Shaping a minibinder for a cobalamin-binding domain protein

The starting design is a 75-residue minibinder that lays its first and third helices against its target, a cobalamin B12-binding domain-containing protein from Acinetobacter. Every structure and every effect on binding described here is computed rather than measured.

Target sequence: MKAIVCTIPSDSHSWNLVFMSLFLQDHGYDVVNLGACTPISSILQEIYRNRPDLILVSTVNGHGYIEGVDIAKKLKNNNATKNIKLVIGGKVGVSGDENIKHLEVLVNSGFDGVFIENSTSDGLNEFILFLESISKEINVA

Starting binder sequence: SPASFSRKIIREILRRLVRIARALASGEDEEEIRSLLERLDEKLEAFREIMGDEFAEAYDFFRSLLQYLKAKASQ

The two are predicted to dock like this:
């Protein structure tokens, strides 16, 4: 199983990407981490170089519901890329109706999974269950 | 290089956090998980004292994630 780990163009955080890369490796993925401030063109270039089974957008700057939509629209409007599993996760701790609205926007844009942390959502645990559902096998070298 | 050394330590801490998150998801013993979290908490404070400012951003991420995992382990 192969995965891309990336973020949105405006997000300069890097340690969440390293954490998610290690997390996916522990679940049997070969991971390419594209680094902070990921241009959408870099995501496309890596897809064409080495087609992944999963693309994880990990963002913690609060702009994911805008820039994540741009990523999803670009990938889901392209026949070569629209069937790759695309997920977004990150930013902890905005309670109330704002989290629900962001979730709906992201799902409607075409993400196959949206995993956000707050006082009412167990995003990391749901992400683990999602990974297990899309892969029933330990990565075999 | 000093950056390579800091990155190795940060990756070690992240690997421990990954193992703890995995243990919570698999339903391992709460006492064992709490023990892992306490040892990691002590390690983070020790590294903060010796690593200086370049560890600061990574430390903020670690504290946020550790606090989340502690809350999950209390459930």
């Amino acid at each position: 199983m192969k995965a891309i780990v990336c973020t949105i163009p405006s997000d300069s955080h890097s340690w969440n990407l390293v954490f998610m890369s290690l997390f996916l490796q522990d679940h049997g993925y070969d991971v390419v981490n594209l680094g902070a401030c990921t241009p959408i063109s870099s995501i496309l270039q890596e897809i064409y170089r080495n087609r992944p089974d999963l693309i994880l957008v990990s963002t913690v700057n609060g702009h994911g519901y805008i820039e994540g939509v741009d990523i999803a629209k670009k990938l889901k409007n392209n026949n070569a890329t629209k069937n790759i599993k695309l997920v977004i996760g990150g930013k902890v701790g905005v309670s109330g109706d704002e989290n629900i609205k962001h979730l709906e926007v992201l799902v409607n844009s075409g993400f196959d999974g949206v995993f956000i942390e707050n006082s009412t959502s167990d995003g990391l645990n749901e992400f683990i269950l999602f990974l297990e559902s899309i892969s029933k096998e330990i990565n075999v070298a | 290089s000093p950056a390579s050394f800091s990155r190795k330590i940060i990756r070690e801490i992240l690997r421990r956090l990954v193992r703890i998150a995995r243990a919570l998801a698999s339903g391992e013993d709460e006492e064992e998980i709490r023990s892992l979290l306490e040892r990691l908490d002590e390690k983070l404070e020790a590294f903060r004292e010796i690593m200086g400012d370049e560890f600061a951003e990574a430390y903020d991420f670690f504290r946020s994630l550790l606090q989340y995992l502690k809350a999950k382990a209390s459930q």

Binder residues I10, L14, V18, A58, F61 and L65 cover a hydrophobic patch formed by target W15, V18, F19, L22 and F23. Binder A25 meets target I128, and binder Y68 rests against target E117 and L124. Salt bridges join binder R22 to target D26 and binder K72 to target D122. Each trial mutates the best binder so far, called the incumbent.

What does Y68L do in helix 3? It leaves predicted binding about the same. The tyrosine reaches target E117 and L124, while the smaller leucine keeps only E117. The ring and its contact with L124 thus appear dispensable here. The starting design remains the incumbent.

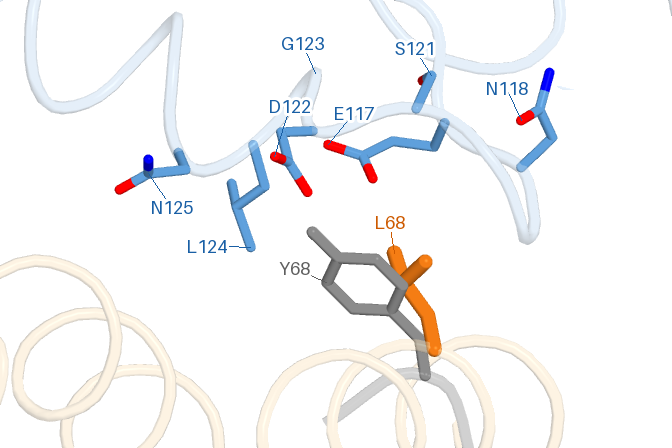
Y68L is shown near target E117, D122 and L124, with the old side chain gray, the new one orange and target residues blue. Dashes in these pictures mark polar contacts in a single prediction; some don't hold up in repeat predictions, and the text doesn't count them.

How does S4E+R11I+F61Y fare? It is computed to be favorable and becomes the incumbent. In helix 1, position 4 has no lasting target contact, and position 11 only grazes target V18 and L22 with either side chain. In helix 3, Y61 adds a hydroxyl while keeping the phenylalanine's contacts with target W15, N16 and F19. These unchanged contacts do not explain the gain.

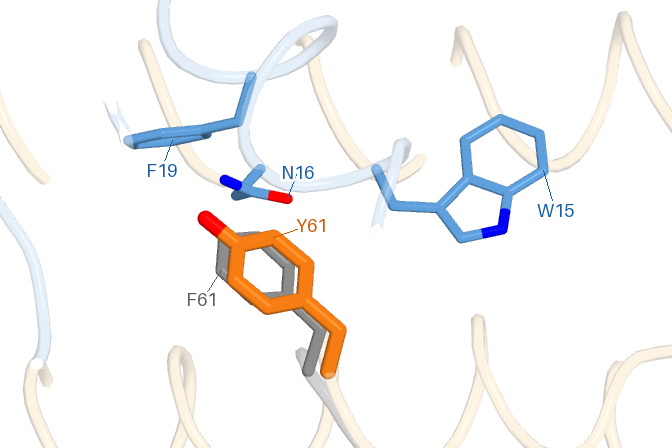
F61Y is shown with target W15, N16 and F19.

What follows from L17K+A58L? The predicted effect is strongly negative, and the incumbent stays. L17 in helix 1 lies at the edge of target F19, and A58 in helix 3 sits against target W15. The variant cannot be placed reliably, so its contacts are unknown. A charge beside the hydrophobic patch or crowding at W15 could be responsible.

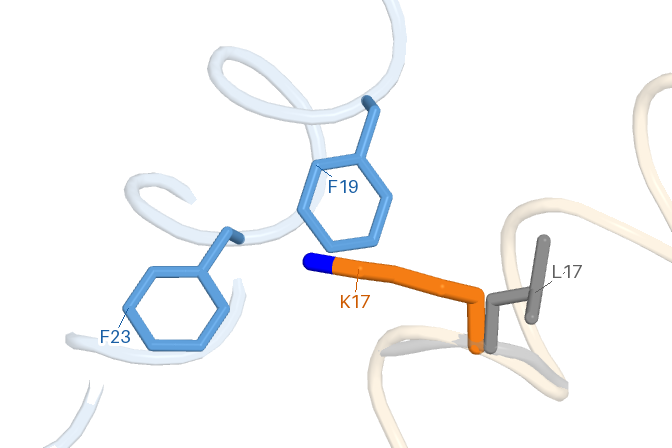
L17K is shown near target F19 and F23, with the variant laid onto the earlier design's pose.

Where does I10W+A21M+R22Q+K72H rank? It ranks far lower and is dropped. In the incumbent, I10 touches target W15, A21 skims target F23 and L124, and R22 and K72 pair with target D26 and D122. The mutations enlarge two helix 1 side chains and remove the positive charges behind both salt bridges. Either change might hurt, but no dependable bound arrangement emerges to show which.

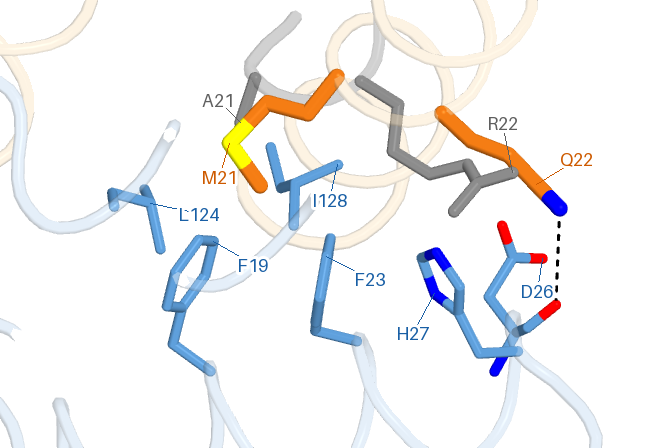
A21M and R22Q appear among target F19, F23, D26, H27, L124 and I128.

How does helix 1 respond to R15E+A25S? The pair is predicted to diminish binding and is not kept. R15 lies against target L22, whereas the shorter glutamate hardly reaches it. S25 retains the alanine's contact with target I128. Looser packing, a negative charge facing an acidic target, or a hydroxyl beside a nonpolar residue could each contribute.

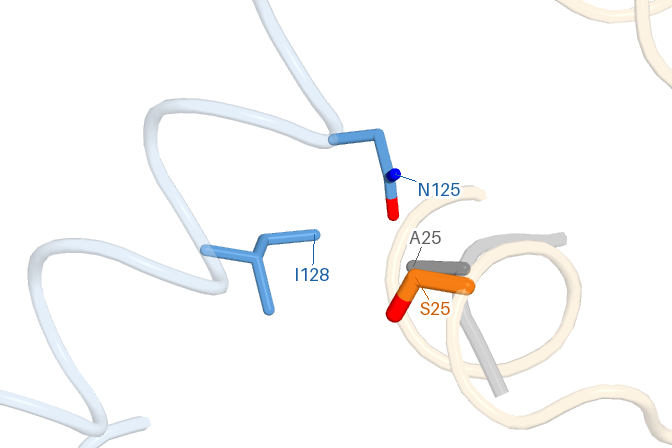
A25S is shown beside target N125 and I128.

What is the effect of I10E+L65N? The variant is a much poorer predicted binder, so the incumbent stands. I10 in helix 1 covers target W15, and L65 in helix 3 covers target F19. With both made polar, the binder has no trustworthy modelled position. These aromatic rings probably need nonpolar cover, although the loss cannot be assigned to either mutation alone.

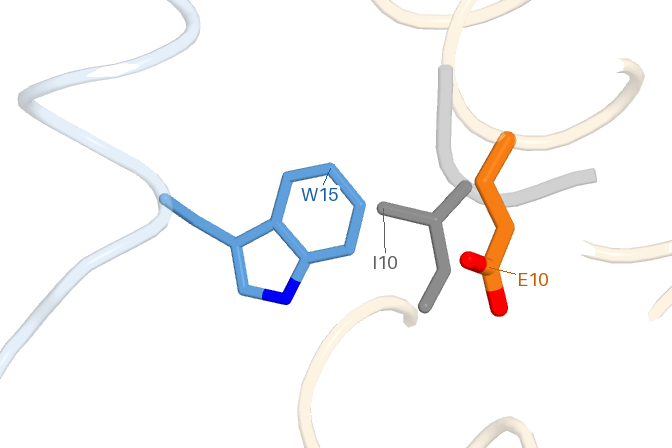
I10E is shown next to target W15.

Does A21P+E38R change the ranking? Hardly at all, and neither mutation is retained. A21 only brushes target F23 and L124, while proline settles against F23. Position 38 in helix 2 stays off the interface. Elsewhere, binder R19 gains a salt bridge to target D26 and binder E57 a hydrogen bond to the backbone of target S14, but binder R22 and A25 lose their packing against target D26 and I128. The gains and losses may cancel.

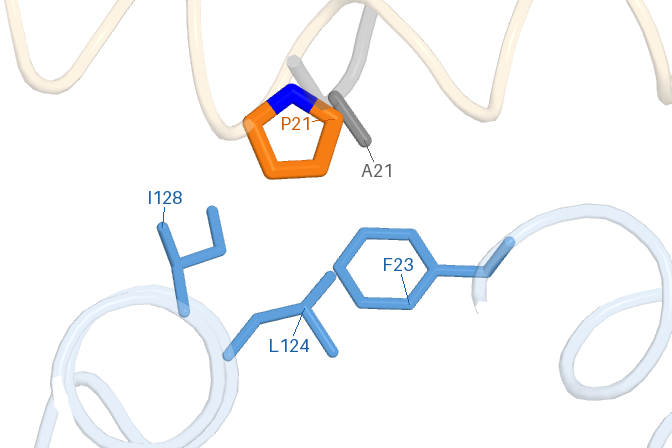
A21P appears with target F23, L124 and I128.

What comes of R22K+Y68L? This pair ranks higher and is carried forward. Lysine preserves the salt bridge from helix 1 to target D26 and also lies along target F23 and H27. L68 again keeps target E117 and gives up L124. Since Y68L alone is neutral in the starting design, the lysine is the likelier contributor, perhaps because its slimmer end fits better beside the rings.

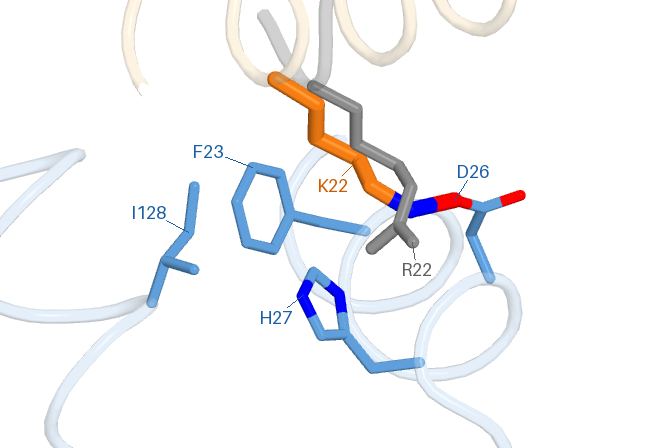
R22K is shown with target F23, D26, H27 and I128.

How does R7Y+L69F compare? It is predicted to boost binding and takes over as incumbent. R7 in helix 1 just reaches target W15, and Y7 has no stable contact at this stage. In helix 3, phenylalanine turns a glancing approach to target L124 into full contact. Binder L17 also closes onto target F19, while binder K22 leaves target F23. Better coverage of L124 is a plausible cause, though L69F is not tested alone.

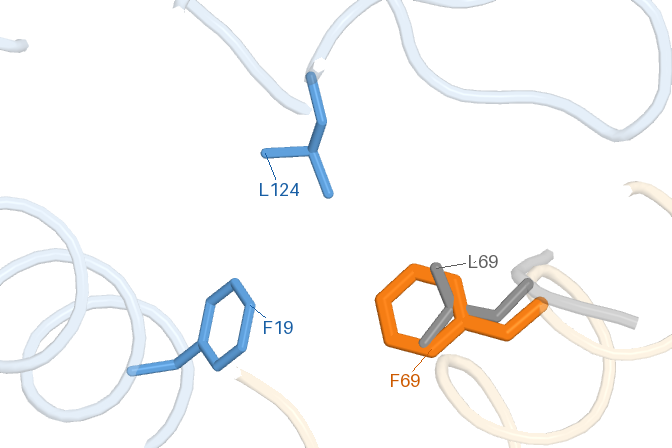
L69F is shown beside target F19 and L124.

What happens with L44I in helix 2? The predicted effect is positive, and the mutation is kept. Neither side chain makes steady contact with the target, but binder E57 now meets target W15. Isoleucine branches closer to the backbone than leucine and may adjust how the helices sit together, an indirect effect that the contacts cannot confirm.

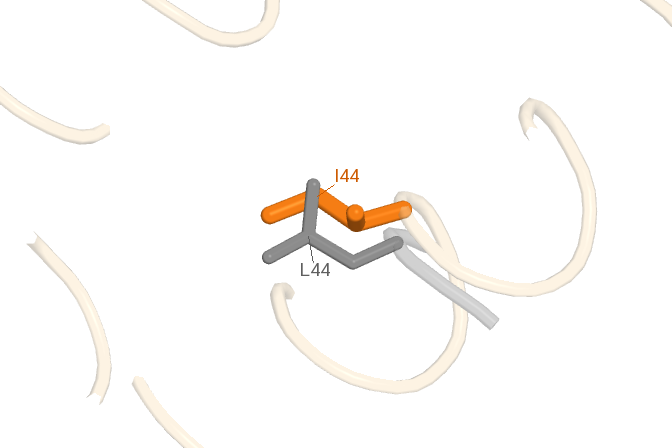
L44I is shown with no target residue close enough to draw.

How does P2R+E28D+E57D perform? Predicted binding is essentially unchanged, as is the incumbent. Position 2 in helix 1 and position 28 in a loop stay clear of the target. In helix 3, the shorter D57 keeps the glutamate's contact with target W15 and adds a hydrogen bond to it. A new hydrogen bond need not improve a design, possibly because it replaces bonds to water.

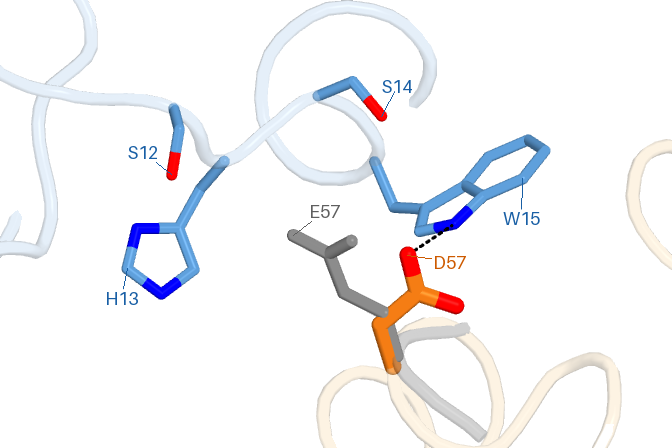
E57D appears with target S12, H13, S14 and W15.

What does K70Q bring? It is computed to be neutral and is left behind. Although its helix 3 neighbor F69 touches the target, position 70 makes no sustained contact as lysine or glutamine. Adjacent residues in a helix point in different directions, which probably explains why this charge matters little.

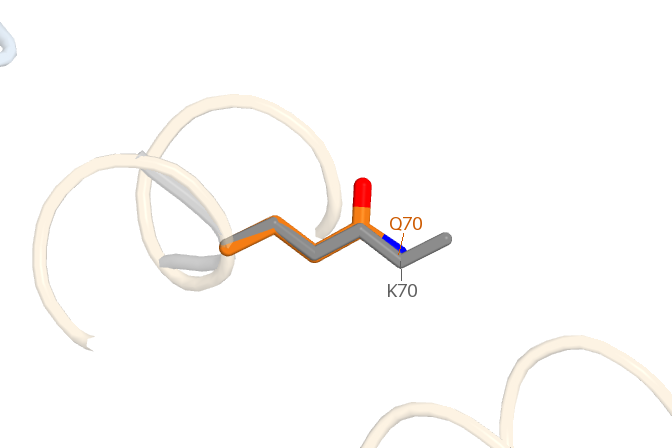
K70Q is shown without target residues, as none lies near enough.

Where does I10V+K22H+E57D+A71F land? It is a better predicted binder and the new incumbent. V10 still touches target W15, and D57 again hydrogen bonds to that residue. H22 trades the salt bridge with target D26 for a hydrogen bond to target H27, nestling against both H27 and F23. In helix 3, F71 reaches target S119, which alanine does not. Binder F55 and L68 also gain contacts with target W15 and S119 respectively, while binder L14 loses target L22. No single mutation can take the credit, but the D26 salt bridge is evidently replaceable.

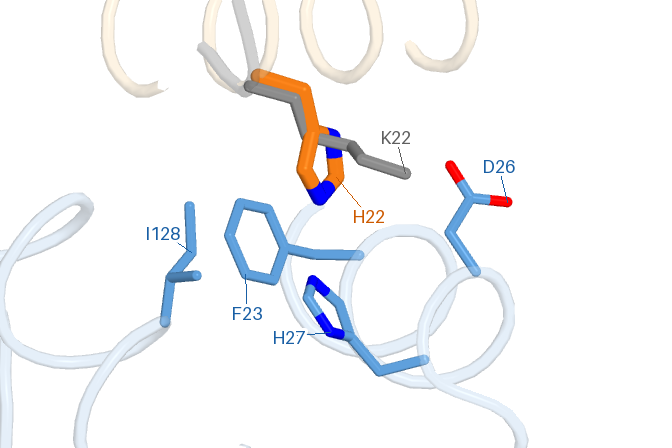
K22H is shown among target F23, D26, H27 and I128.

What results from V10N+L14M in helix 1? The pair is computed to be unfavorable and is discarded. N10 still meets target W15, and M14 keeps target W15 and F19 but exchanges V18 for L22. Binder H22 gains contact with target D26, yet binder L17 leaves target F19, and target W15 loses both its contact with binder F55 and its hydrogen bond to binder D57. The fit around the aromatic patch seems to loosen, through the polar asparagine, the more flexible methionine or both.

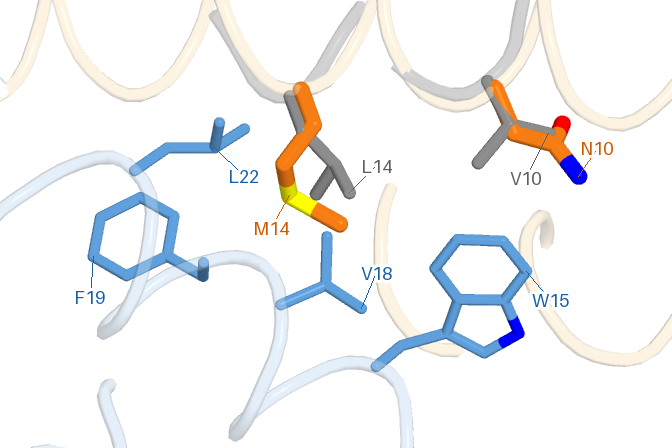
L14M and V10N appear with target W15, V18, F19 and L22.

How does V10S+F69W turn out? It ranks about level with the incumbent, which stays. Serine maintains the contact with target W15, and tryptophan the one with target L124. Binder L14 regains target L22, while binder D57 loses its hydrogen bond to W15. Position 10 can apparently accept a small polar residue in this combination, and the bigger ring at 69 brings no evident advantage.

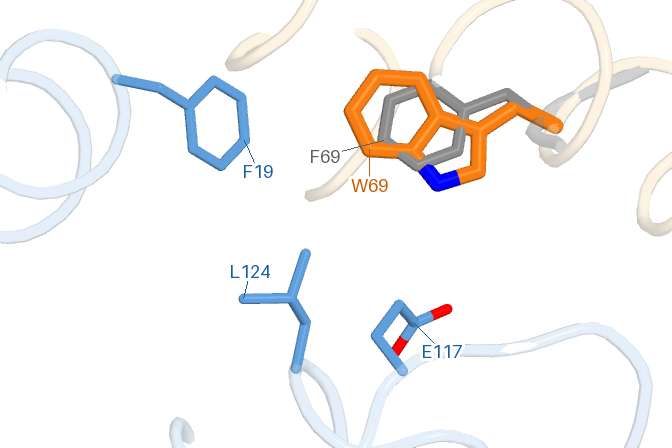
F69W is shown near target F19, E117 and L124.

What does H22I+F55W+A58W+F71T do? It is predicted to diminish binding sharply and is set aside. I22 still touches target F23 and H27, but its side chain cannot hydrogen bond. W58 takes the alanine's place against target W15, loop residue 55 loses hold of that ring, and T71 only skirts target S119. Binder L14 regains target L22, but the links from binder L17, D57 and K72 to target F19, W15 and D122 suffer, losing packing, a hydrogen bond and a salt bridge respectively. Both variants that enlarge A58 fare very poorly, suggesting limited room there, though neither isolates that change.

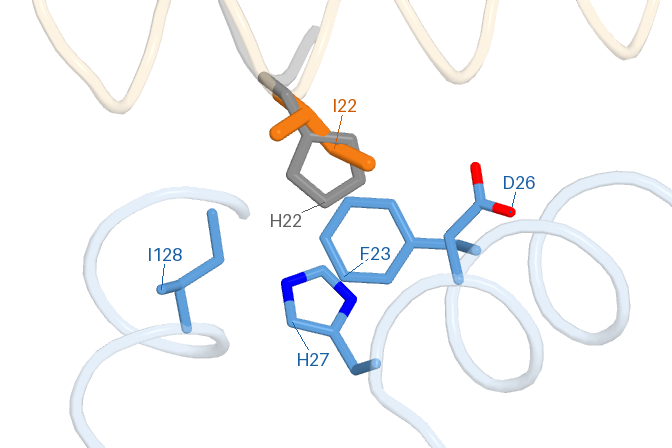
H22I appears beside target F23, D26, H27 and I128.

And what of F55W alone? The predicted effect is negligible, and the incumbent is retained. Tryptophan rests against target W15 as phenylalanine does, although binder D57 loses its hydrogen bond there. Neither this mutation nor the loss of that bond therefore seems sufficient to explain the previous trial's large drop.

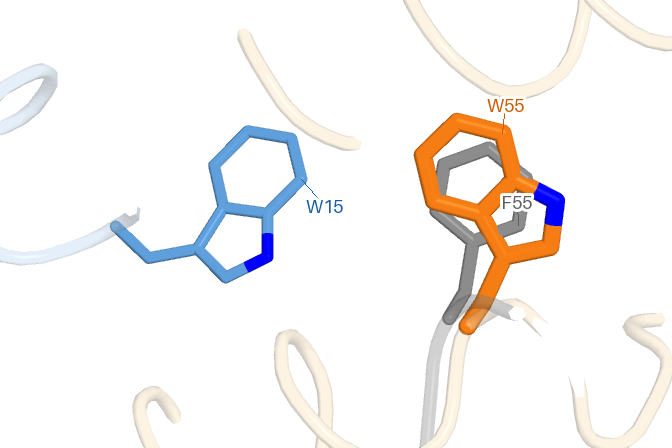
F55W is shown with target W15.

The best design overall is the incumbent established by I10V+K22H+E57D+A71F. Relative to the start it carries S4E+R7Y+I10V+R11I+R22H+L44I+E57D+F61Y+Y68L+L69F+A71F, and it is a far better predicted binder, with a confidently modelled interface.

Final binder sequence: SPAEFSYKIVIEILRRLVRIAHALASGEDEEEIRSLLERLDEKIEAFREIMGDEFADAYDYFRSLLQLFKFKASQ

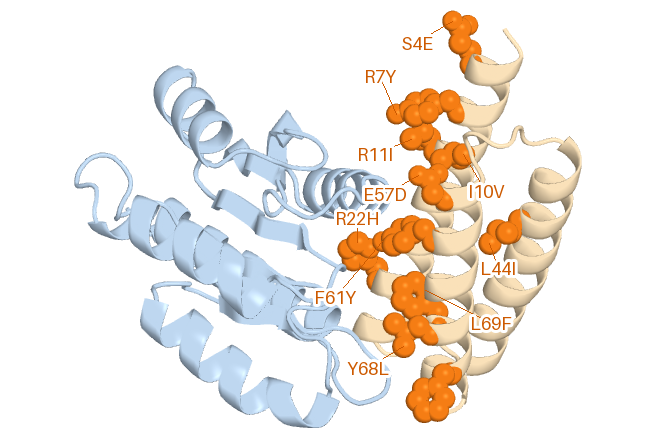
The final complex is shown with the target pale blue, the binder pale orange and the side chains that differ from the start as orange spheres.

For this target, the predictions favor close, largely nonpolar coverage of its W15, F19 and F23. Binder L14, L17, V18 and L65 supply aliphatic side chains, and Y61 supplies a ring spanning target W15, N16 and F19. In the final model, binder Y7, V10, F55, D57 and a small A58 also surround W15, with some latitude at positions 10 and 55. At binder position 22, the favored designs combine packing with a polar interaction, using lysine toward target D26 or histidine toward target H27.

Further along helix 3, the predictions favor leucine at 68 against target E117 to S119, aromatic residues at 69 and 71 against target L124 and S119, and lysine at 72, which in the final model pairs with target E117 and D122 and hydrogen bonds to the backbone of that loop. Isoleucine at 44 is favored despite lying off the interface. The changes to avoid, all inferred from combined mutations, are bulk at 58, charged or polar residues at 17 and 65, and disrupting the polar links at 22 and 72 together.